# Molecular recognition of YdaF by a helical minibinder

A surface that mixes aromatic rings with charged groups poses two chemical problems at once. A partner must cover the nonpolar patches closely enough to displace water, while compensating any charge that it strips of solvent. The site examined here, on the putative ribosomal N-acetyltransferase YdaF from Clostridia, was such a surface, assembled from helices, strands and loops. All structures and effects on binding described here were inferred by computation, not observed in experiments.

Target sequence: MNICIETERLILRKFNIDDAVKLQEICSEQYILKWMPDWGVSMEVRKEWLKALIDQYKSIDKENIRVCLAVTLKDNGRLIGMIAIQNKEEVNNEIELAYFITENLSNKGYITEASKAITIWALNNFQLDYIMAIIEPDNFQSQRVIEKCGFIKQGTKYVVNTGEEYEKSYYYYRLYNKC

Starting 77-residue binder: MFFSKYRGLFFFFAAAELIEKRSSGNRRVRRERERFRELIREAIRTGNYTESHRELRRLLDELLEAAGLEDLYEEFR

The two are predicted to dock like this:
Amino acid sequence: MNICIETERLILRKFNIDDAVKLQEICSEQYILKWMPDWGVSMEVRKEWLKALIDQYKSIDKENIRVCLAVTLKDNGRLIGMIAIQNKEEVNNEIELAYFITENLSNKGYITEASKAITIWALNNFQLDYIMAIIEPDNFQSQRVIEKCGFIKQGTKYVVNTGEEYEKSYYYYRLYNKC
Amino acid sequence: MFFSKYRGLFFFFAAAELIEKRSSGNRRVRRERERFRELIREAIRTGNYTESHRELRRLLDELLEAAGLEDLYEEFR
């Protein structure tokens, strides 16, 4: 599957191995590590993970939805973040939207713009009834982003993430397909 | 937001890296570590994260024991 999603200011594209350096810089930010502390890994681990991610693109279909894309600026090609539509085993294998963006370009509407584009694309491309998101109750910035994308809060879910021992509380959102 | 799906797999990649640093020169351990890393890559490729995580956890414990690195069990919880 060839995946390239263009917006007003962004190109959402497949990762390539040359993205490793810039991705490592973004994933080293305290802004990112506050919510994803396990992403603070060595460059060697980053490259191994990125190679595996790139290899899995050829396996994407309606039964294997794992679309993880680089968020890049259209005008200069700069990698600024990551966005995904993917199955979430820990939440009844529902299809989730997940993202992050570099701190100095947050609050400029980029991740909202990317999220709107990828969700529309995914709902249609995979004929989904809805896409969900789970967000920490104290992650107000991410909540604002998802709400601007039209997601509606459904309640709270308690989730045991793979590799963790105890439940964590998340706000649970859905965006339904209108078609 | 969050790529918590990959959170558990980053753990295993980091564990493999640490074992490599601590166990250099042991051919058997190097071979088993590469098998371990390939299982991680396959988990990403197939999306069978929950079942793969269980198998990877078991293999990690066995690998740490074989490499004489039992002092790291708590580091990898």

A script chose the substitutions, all of them in the binder. Each candidate was built from the incumbent, the best design up to that point, and compared with it.

## F10L/T50R

The F10L/T50R candidate outperformed the starting design in silico and became the incumbent. In the binder's first helix, Leu10 kept the phenylalanine's contacts with YdaF Trp39, Val41 and Trp49, suggesting that this nonpolar patch did not require a ring. In the third helix, Arg50 gave up one of threonine's hydrogen bonds to YdaF Glu89, retained the backbone one, and lay against YdaF Glu89 and Glu90. A cation plausibly suited that acidic loop, although neither substitution could be credited separately.

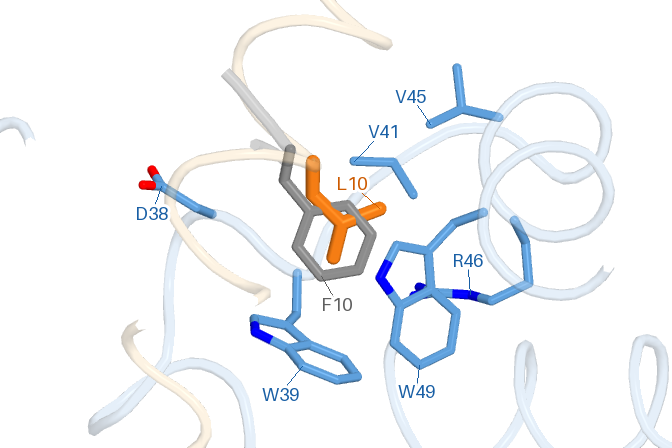
F10L near YdaF Trp39, Val41 and Trp49, with the old side chain gray, the new one orange and target residues blue. Only one of the repeated predictions is pictured each time, with dashes for its possible hydrogen bonds; the text goes by what most predictions agree on, which may be fewer bonds.

## E17M/R50Y

E17M/R50Y brought a large predicted loss, and the complex could not be modelled with confidence. Glu17, in the binder's first helix, had hydrogen-bonded to YdaF Ser42 and touched Val45, despite the like charge of the target's nearby Glu44. Methionine could not offer a comparable hydrogen bond, and tyrosine removed the positive charge beside the acidic loop. Either change may have mattered.

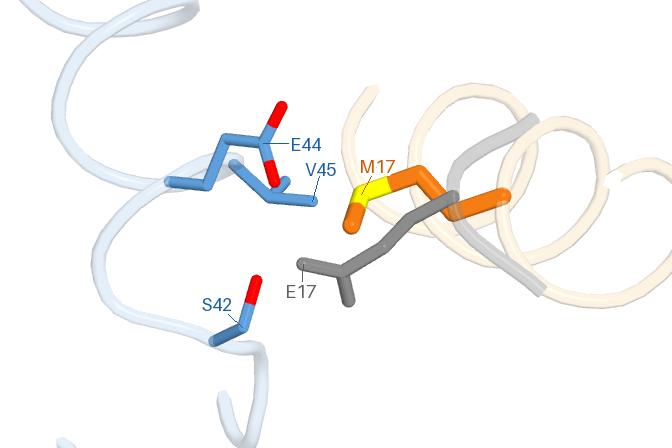
E17M with YdaF Ser42, Glu44 and Val45.

## G47Y/H53Q

Combining G47Y with H53Q was expected to reduce affinity sharply and left the binder's placement uncertain. Gly47, in the loop after the binder's second helix, had only grazed YdaF Arg66 and Glu89, while His53 in the third helix had rested on YdaF Thr162. Replacing glycine can restrict a turn's backbone, but without a reliable model that explanation remained conjecture.

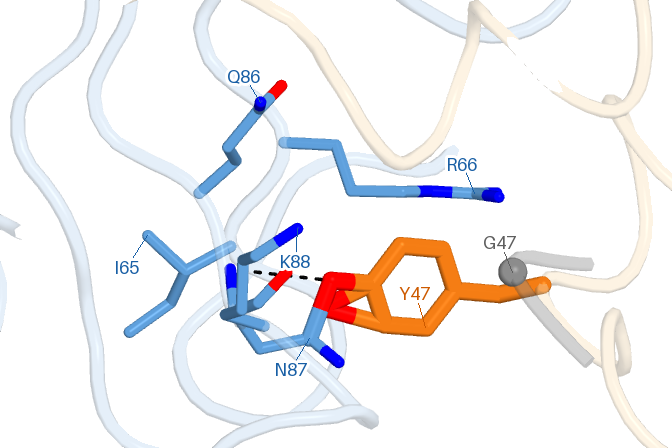
G47Y with YdaF Ile65, Arg66, Gln86 and Lys88.

## F2L/R37S

With F2L/R37S, the candidate underperformed in silico. Near the binder's N-terminus, Leu2 still packed against YdaF Trp35 and Met36, as phenylalanine had, and added a main-chain hydrogen bond with YdaF Tyr99. In the second helix, Ser37 lacked the charge and reach for arginine's salt bridge to YdaF Glu48. Binder Arg33 took up that pairing, but the new contacts apparently did not offset the smaller side chains.

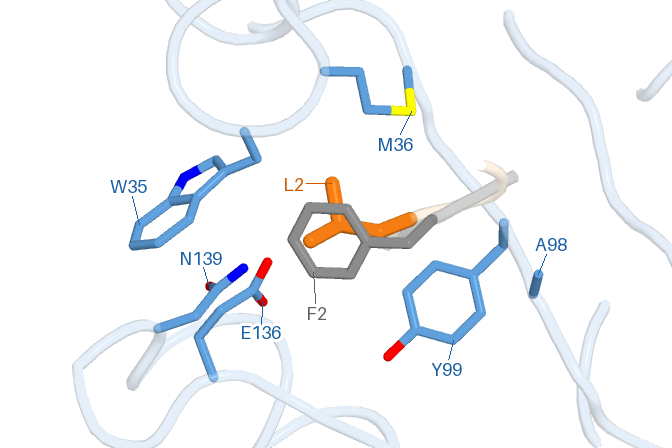
F2L with YdaF Trp35, Met36 and Tyr99.

## R37V/R41N

The R37V/R41N pair produced a steep predicted loss, with no trustworthy bound arrangement. Both arginines, one turn apart on the binder's second helix, had formed salt bridges with YdaF Glu48. Valine and asparagine are short and neutral, so the likely cost was leaving that carboxylate without either partner.

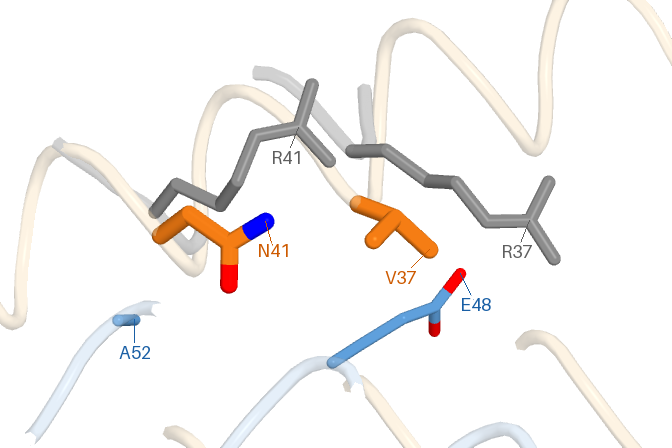
R37V and R41N with YdaF Glu48 and Ala52.

## Y6N/E17I

Y6N/E17I, both in the binder's first helix, was expected to reduce affinity. Tyr6 had held no persistent target contact in this incumbent, and Asn6 merely brushed YdaF Asp38 and Arg66. Ile17 packed against YdaF Glu44 and Val45 but forfeited the hydrogen bond to Ser42. Elsewhere, binder Lys21 paired with YdaF Glu44, while binder Arg45 lost its salt bridge to YdaF Asp55. Relieving the repulsion at position 17 was evidently insufficient in this combination.

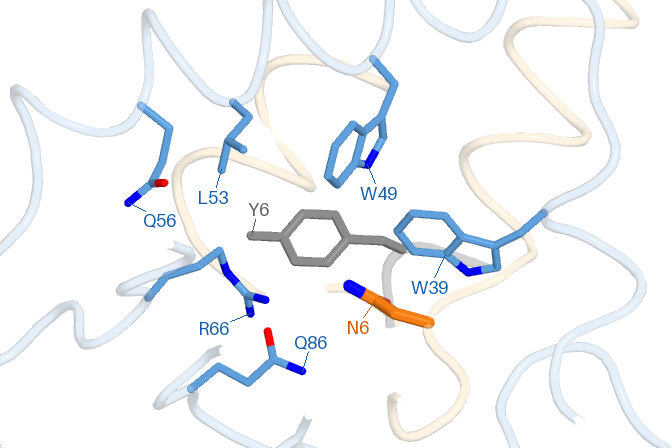
Y6N with YdaF Trp39, Trp49 and Arg66.

## F2S/I44V

For F2S/I44V the result was a predicted loss. Binder Ser2 touched YdaF Ala98 in place of Trp35 and Met36. In the binder's second helix, Val44 kept isoleucine's contact with YdaF Ala52 and its backbone hydrogen bond to Arg66, but no longer reached Gln56. Both substitutions removed nonpolar surface, a plausible common cause.

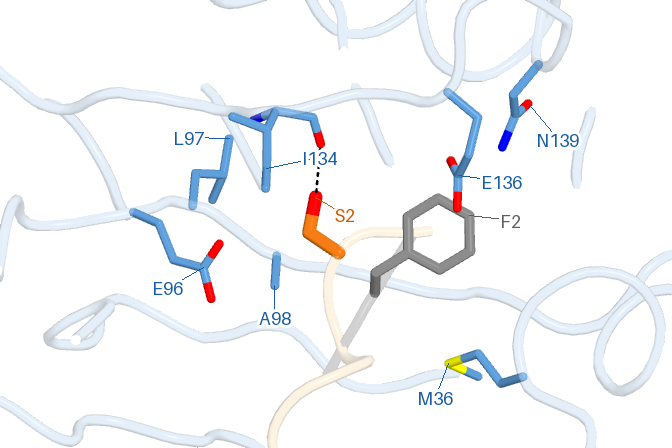
F2S with YdaF Met36, Leu97 and Ala98.

## R45L

R45L on its own underperformed the incumbent in silico. Near the end of the binder's second helix, Arg45 had formed a salt bridge with YdaF Asp55, whereas leucine only packed against YdaF Gln56. The bridge from binder Arg41 to YdaF Glu48 also disappeared. Nonpolar contact appeared to be a poor exchange for charge pairing along this acidic helix.

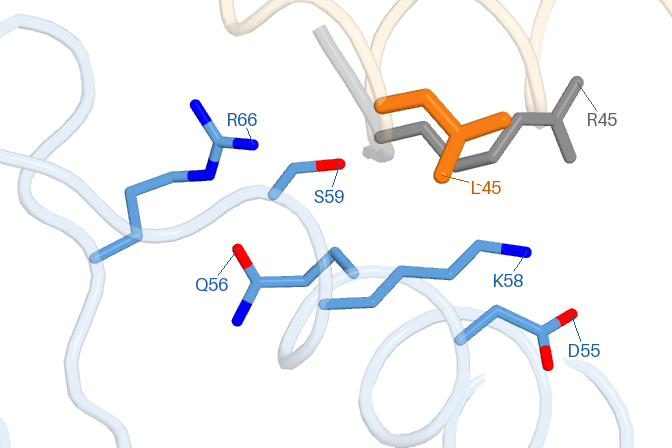
R45L with YdaF Asp55, Gln56 and Ser59.

## N48H

N48H yielded a predicted gain and was carried forward. The residue sat in the loop between the binder's second and third helices, where asparagine and histidine alike made only glancing contact with YdaF Glu89. The contacts did not explain the improvement.

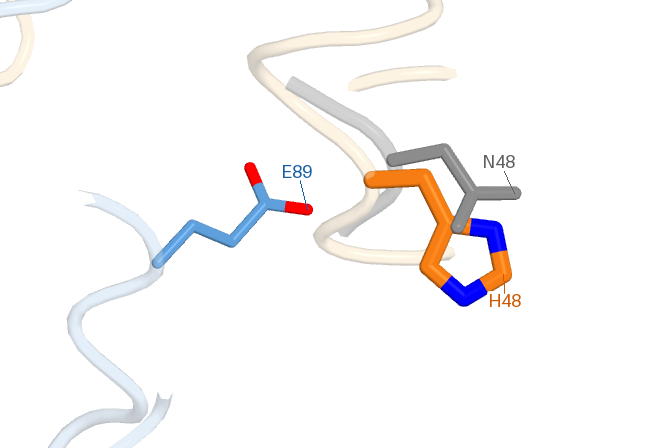
N48H with YdaF Glu89.

## R41T

The single substitution R41T underperformed by a wide margin in silico. Binder Thr41 preserved arginine's packing against YdaF Ala52 but could not form its salt bridge to Glu48. The bridge between binder Arg45 and YdaF Asp55 vanished too. Together with R37V/R41N, this suggested that a long cation at position 41 supported charge pairing along the helix.

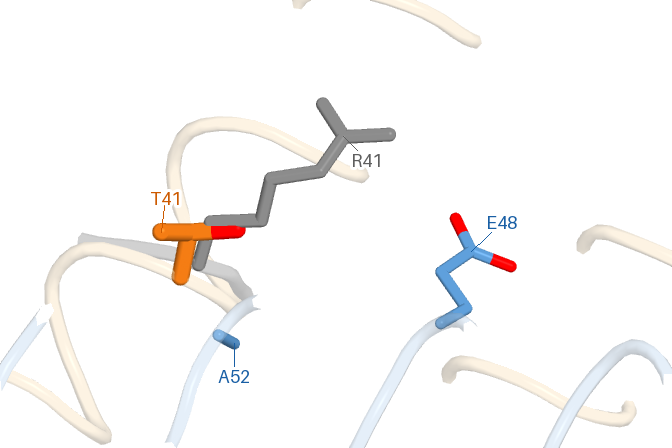
R41T with YdaF Glu48 and Ala52.

## G47Q/R50Y

G47Q/R50Y was expected to reduce affinity greatly. In the binder's loop, Gln47 hydrogen-bonded to the backbone of YdaF Asn64 and Ile65 and packed against Arg66, where glycine had scarcely made contact. Binder Tyr50 retained arginine's backbone hydrogen bond and packing at YdaF Glu89 and Glu90. The richer contacts did not account for the outcome; lost positive charge or a strained turn might have.

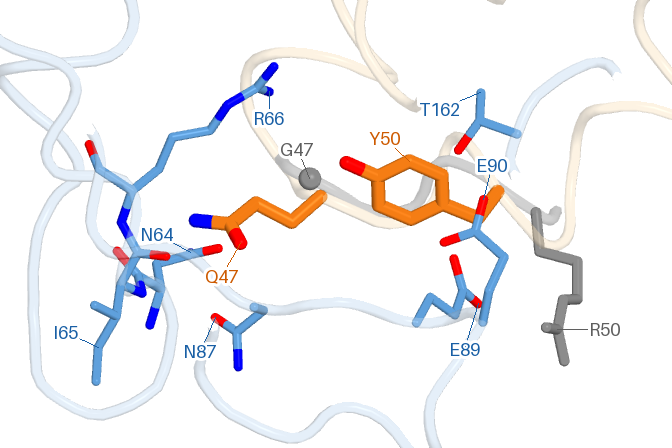
G47Q and R50Y with YdaF Asn64, Ile65, Arg66, Glu89 and Glu90.

## R7Y/Y49N

R7Y/Y49N was expected to enhance affinity, and both substitutions entered the incumbent. In the binder's first helix, Arg7 had rested against YdaF Asp38, while Tyr7 found no lasting partner. In the loop before the third helix, Asn49 packed against YdaF Glu89, giving up tyrosine's backbone hydrogen bond to that residue and its contact with Arg66. Neighbouring binder Arg50 gained a salt bridge to Glu89, so the benefit may have been indirect.

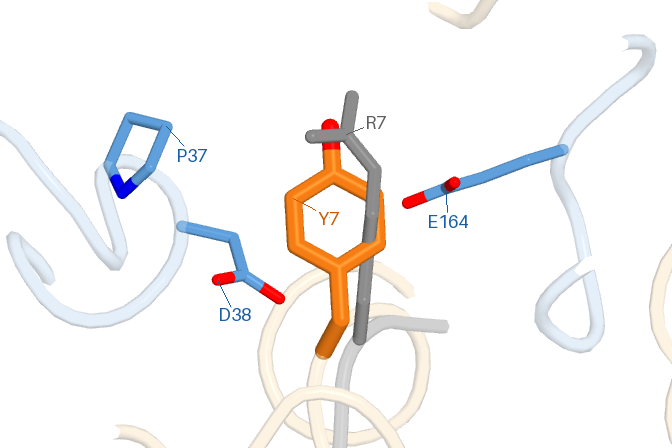
R7Y with YdaF Pro37, Asp38 and Glu164.

## Y6E/Y7R

Y6E/Y7R led to a large predicted loss. Restored binder Arg7 formed salt bridges with YdaF Asp38 and Glu164, which tyrosine had not engaged. However, binder Glu6 lay near the like-charged YdaF Glu96, whereas Tyr6 had only skimmed Asp38. Binder Met1 also lost its packing against YdaF Ala98, Ala133 and Ile135. Repulsion and a loosened N-terminus may have outweighed the new ion pairs.

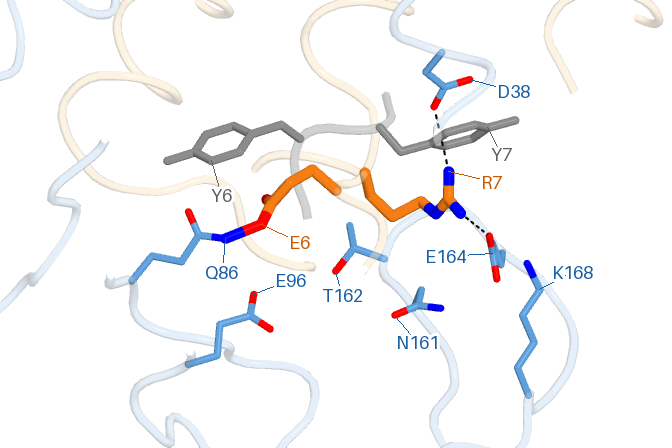
Y6E and Y7R with YdaF Asp38, Glu96 and Glu164.

## S4T/Y6E

The S4T/Y6E candidate underperformed markedly in silico. Ser4, early in the binder's first helix, had hydrogen-bonded to YdaF Lys88, but Thr4 lost that bond and only grazed Trp39. Binder Glu6 gained a salt bridge to YdaF Arg66, along with packing and a hydrogen bond at Trp49. Binder Arg50 lost its backbone hydrogen bond to YdaF Glu89. Although threonine kept a hydroxyl, its branching may have disturbed the fit.

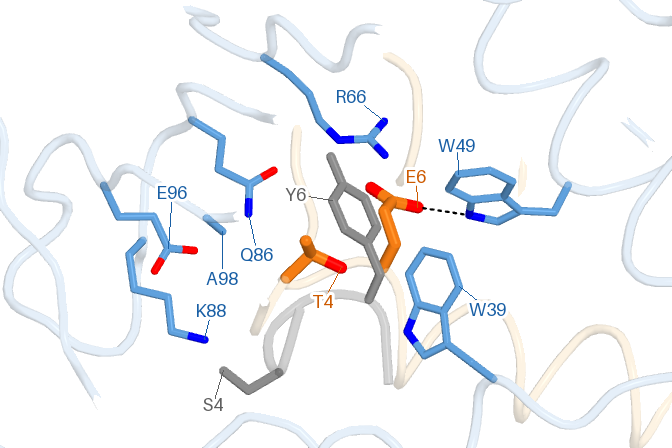
S4T and Y6E with YdaF Trp39, Trp49, Arg66 and Lys88.

## F2S/R45L

Joining F2S to R45L gave a pronounced predicted loss. Binder Phe2 had packed against YdaF Trp35, Met36 and Phe100; serine made only marginal contacts, and binder Met1 left its nonpolar partners. Binder Leu45 kept the backbone hydrogen bond to YdaF Asn64 and touched Asp55 and Gln56, but without a salt bridge. Two separate anchors seemed to have weakened together.

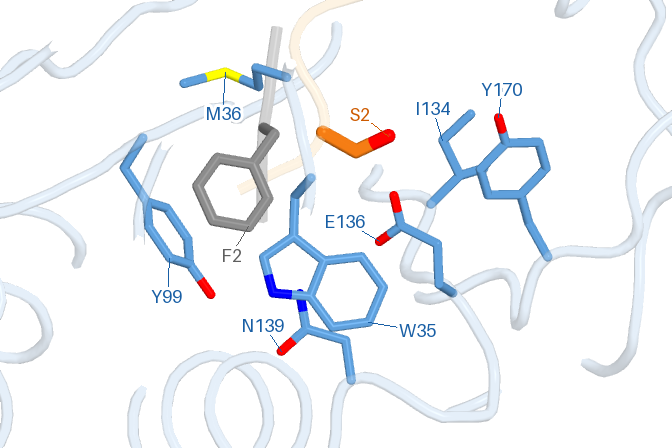
F2S with YdaF Trp35, Met36, Tyr99 and Ile134.

## F2S/Y6E

F2S/Y6E was expected to reduce affinity substantially. Binder Ser2 exchanged phenylalanine's packing for hydrogen bonds to the main chain of YdaF Tyr99 and Ile134. Binder Glu6, unlike the largely unengaged tyrosine, touched YdaF Trp39 and paired with Arg66, while binder Arg50 lost its bridge to YdaF Glu89. Added polar bonds apparently could not replace nonpolar burial.

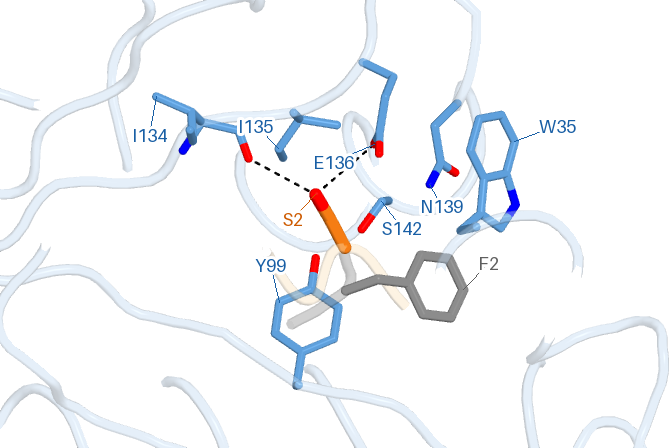
F2S with YdaF Trp35, Tyr99 and Ile134.

## Y6E

Y6E alone underperformed in silico. Binder Glu6 packed against YdaF Trp39 and Trp49 and formed a salt bridge with Arg66, considerably more than tyrosine had done. The contacts therefore did not explain the loss, though desolvating a carboxylate in the interface could have been costly. The decline was milder than when Y7R, S4T or F2S accompanied it, suggesting that each added a penalty in that setting.

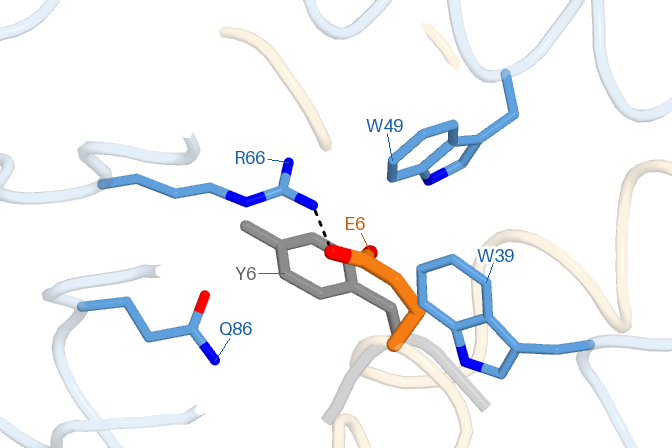
Y6E with YdaF Trp39, Trp49 and Arg66.

## Y7R/I44V

Y7R/I44V resulted in a predicted loss. Binder Arg7 made only faint contact with YdaF Asp38 and Thr162, little more than tyrosine had. Binder Val44 touched YdaF Ala52 and Leu53 and made a backbone hydrogen bond to Arg66, but again relinquished isoleucine's contact with Gln56. The two contributions could not be separated.

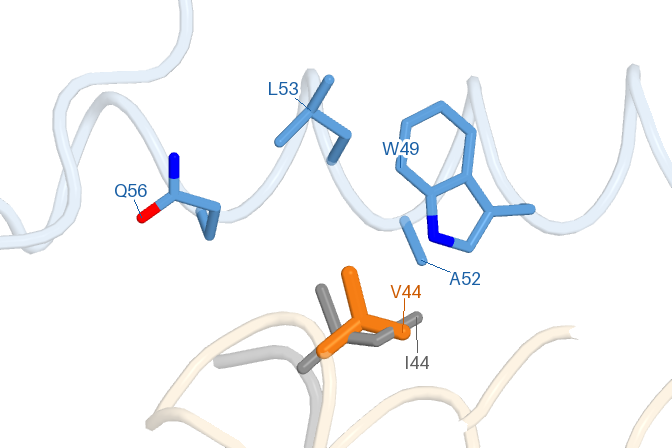
I44V with YdaF Ala52, Leu53 and Gln56.

## The resulting design

The best design carried R7Y/F10L/N48H/Y49N/T50R. It far outperformed the starting binder in silico, and its interface was modelled with confidence.

Final sequence: MFFSKYYGLLFFFAAAELIEKRSSGNRRVRRERERFRELIREAIRTGHNRESHRELRRLLDELLEAAGLEDLYEEFR

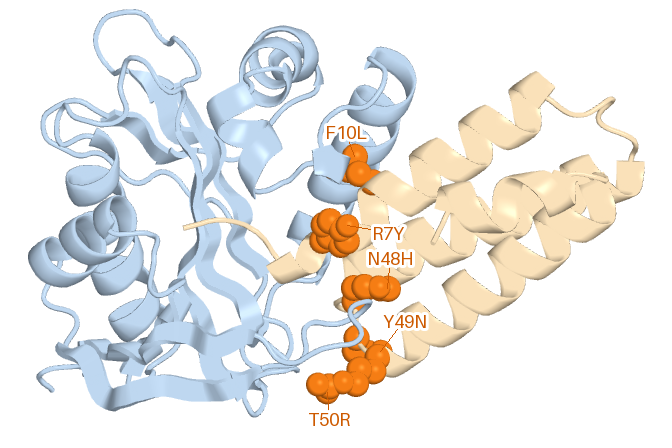
The whole final complex, with YdaF pale blue, the binder pale orange and side chains that differ from the start as orange spheres.

## What YdaF asks of a binder

The predictions favored a large nonpolar anchor at the binder's N-terminus. Met1 lay against YdaF Leu97, Ala98, Tyr99, Ala133 and Ile135, while Phe2 and Phe3 together covered YdaF Trp35, Met36, Met82 and Phe100. Binder Leu10 and Phe13 extended that coverage to YdaF Trp49, and binder Ile44 spanned YdaF Ala52 and Gln56.

They also favored long cations facing the target's carboxylates: binder Arg37 and Arg41 near Glu48, Arg45 at Asp55, and Arg50 at Glu89. Arg41 made no steady contact in the final model, but replacing it alone had caused a large predicted loss. Binder Ser4 and Glu17 supplied hydrogen bonds to YdaF Lys88 and Ser42, and binder His53 rested on YdaF Thr162 and Gly163. The preferred loop read Gly47, His48, Asn49, and Tyr7 was preferred despite its lack of a steady partner.

The predictions argued most directly against glutamate at binder position 6, threonine at 41 and leucine at 45. Smaller residues at 2, 37 or 44, larger ones at 4 or 47, nonpolar ones at 17 and tyrosine at 50 also fared poorly, though only in combinations. Additional hydrogen bonds or salt bridges did not by themselves signal better predicted binding.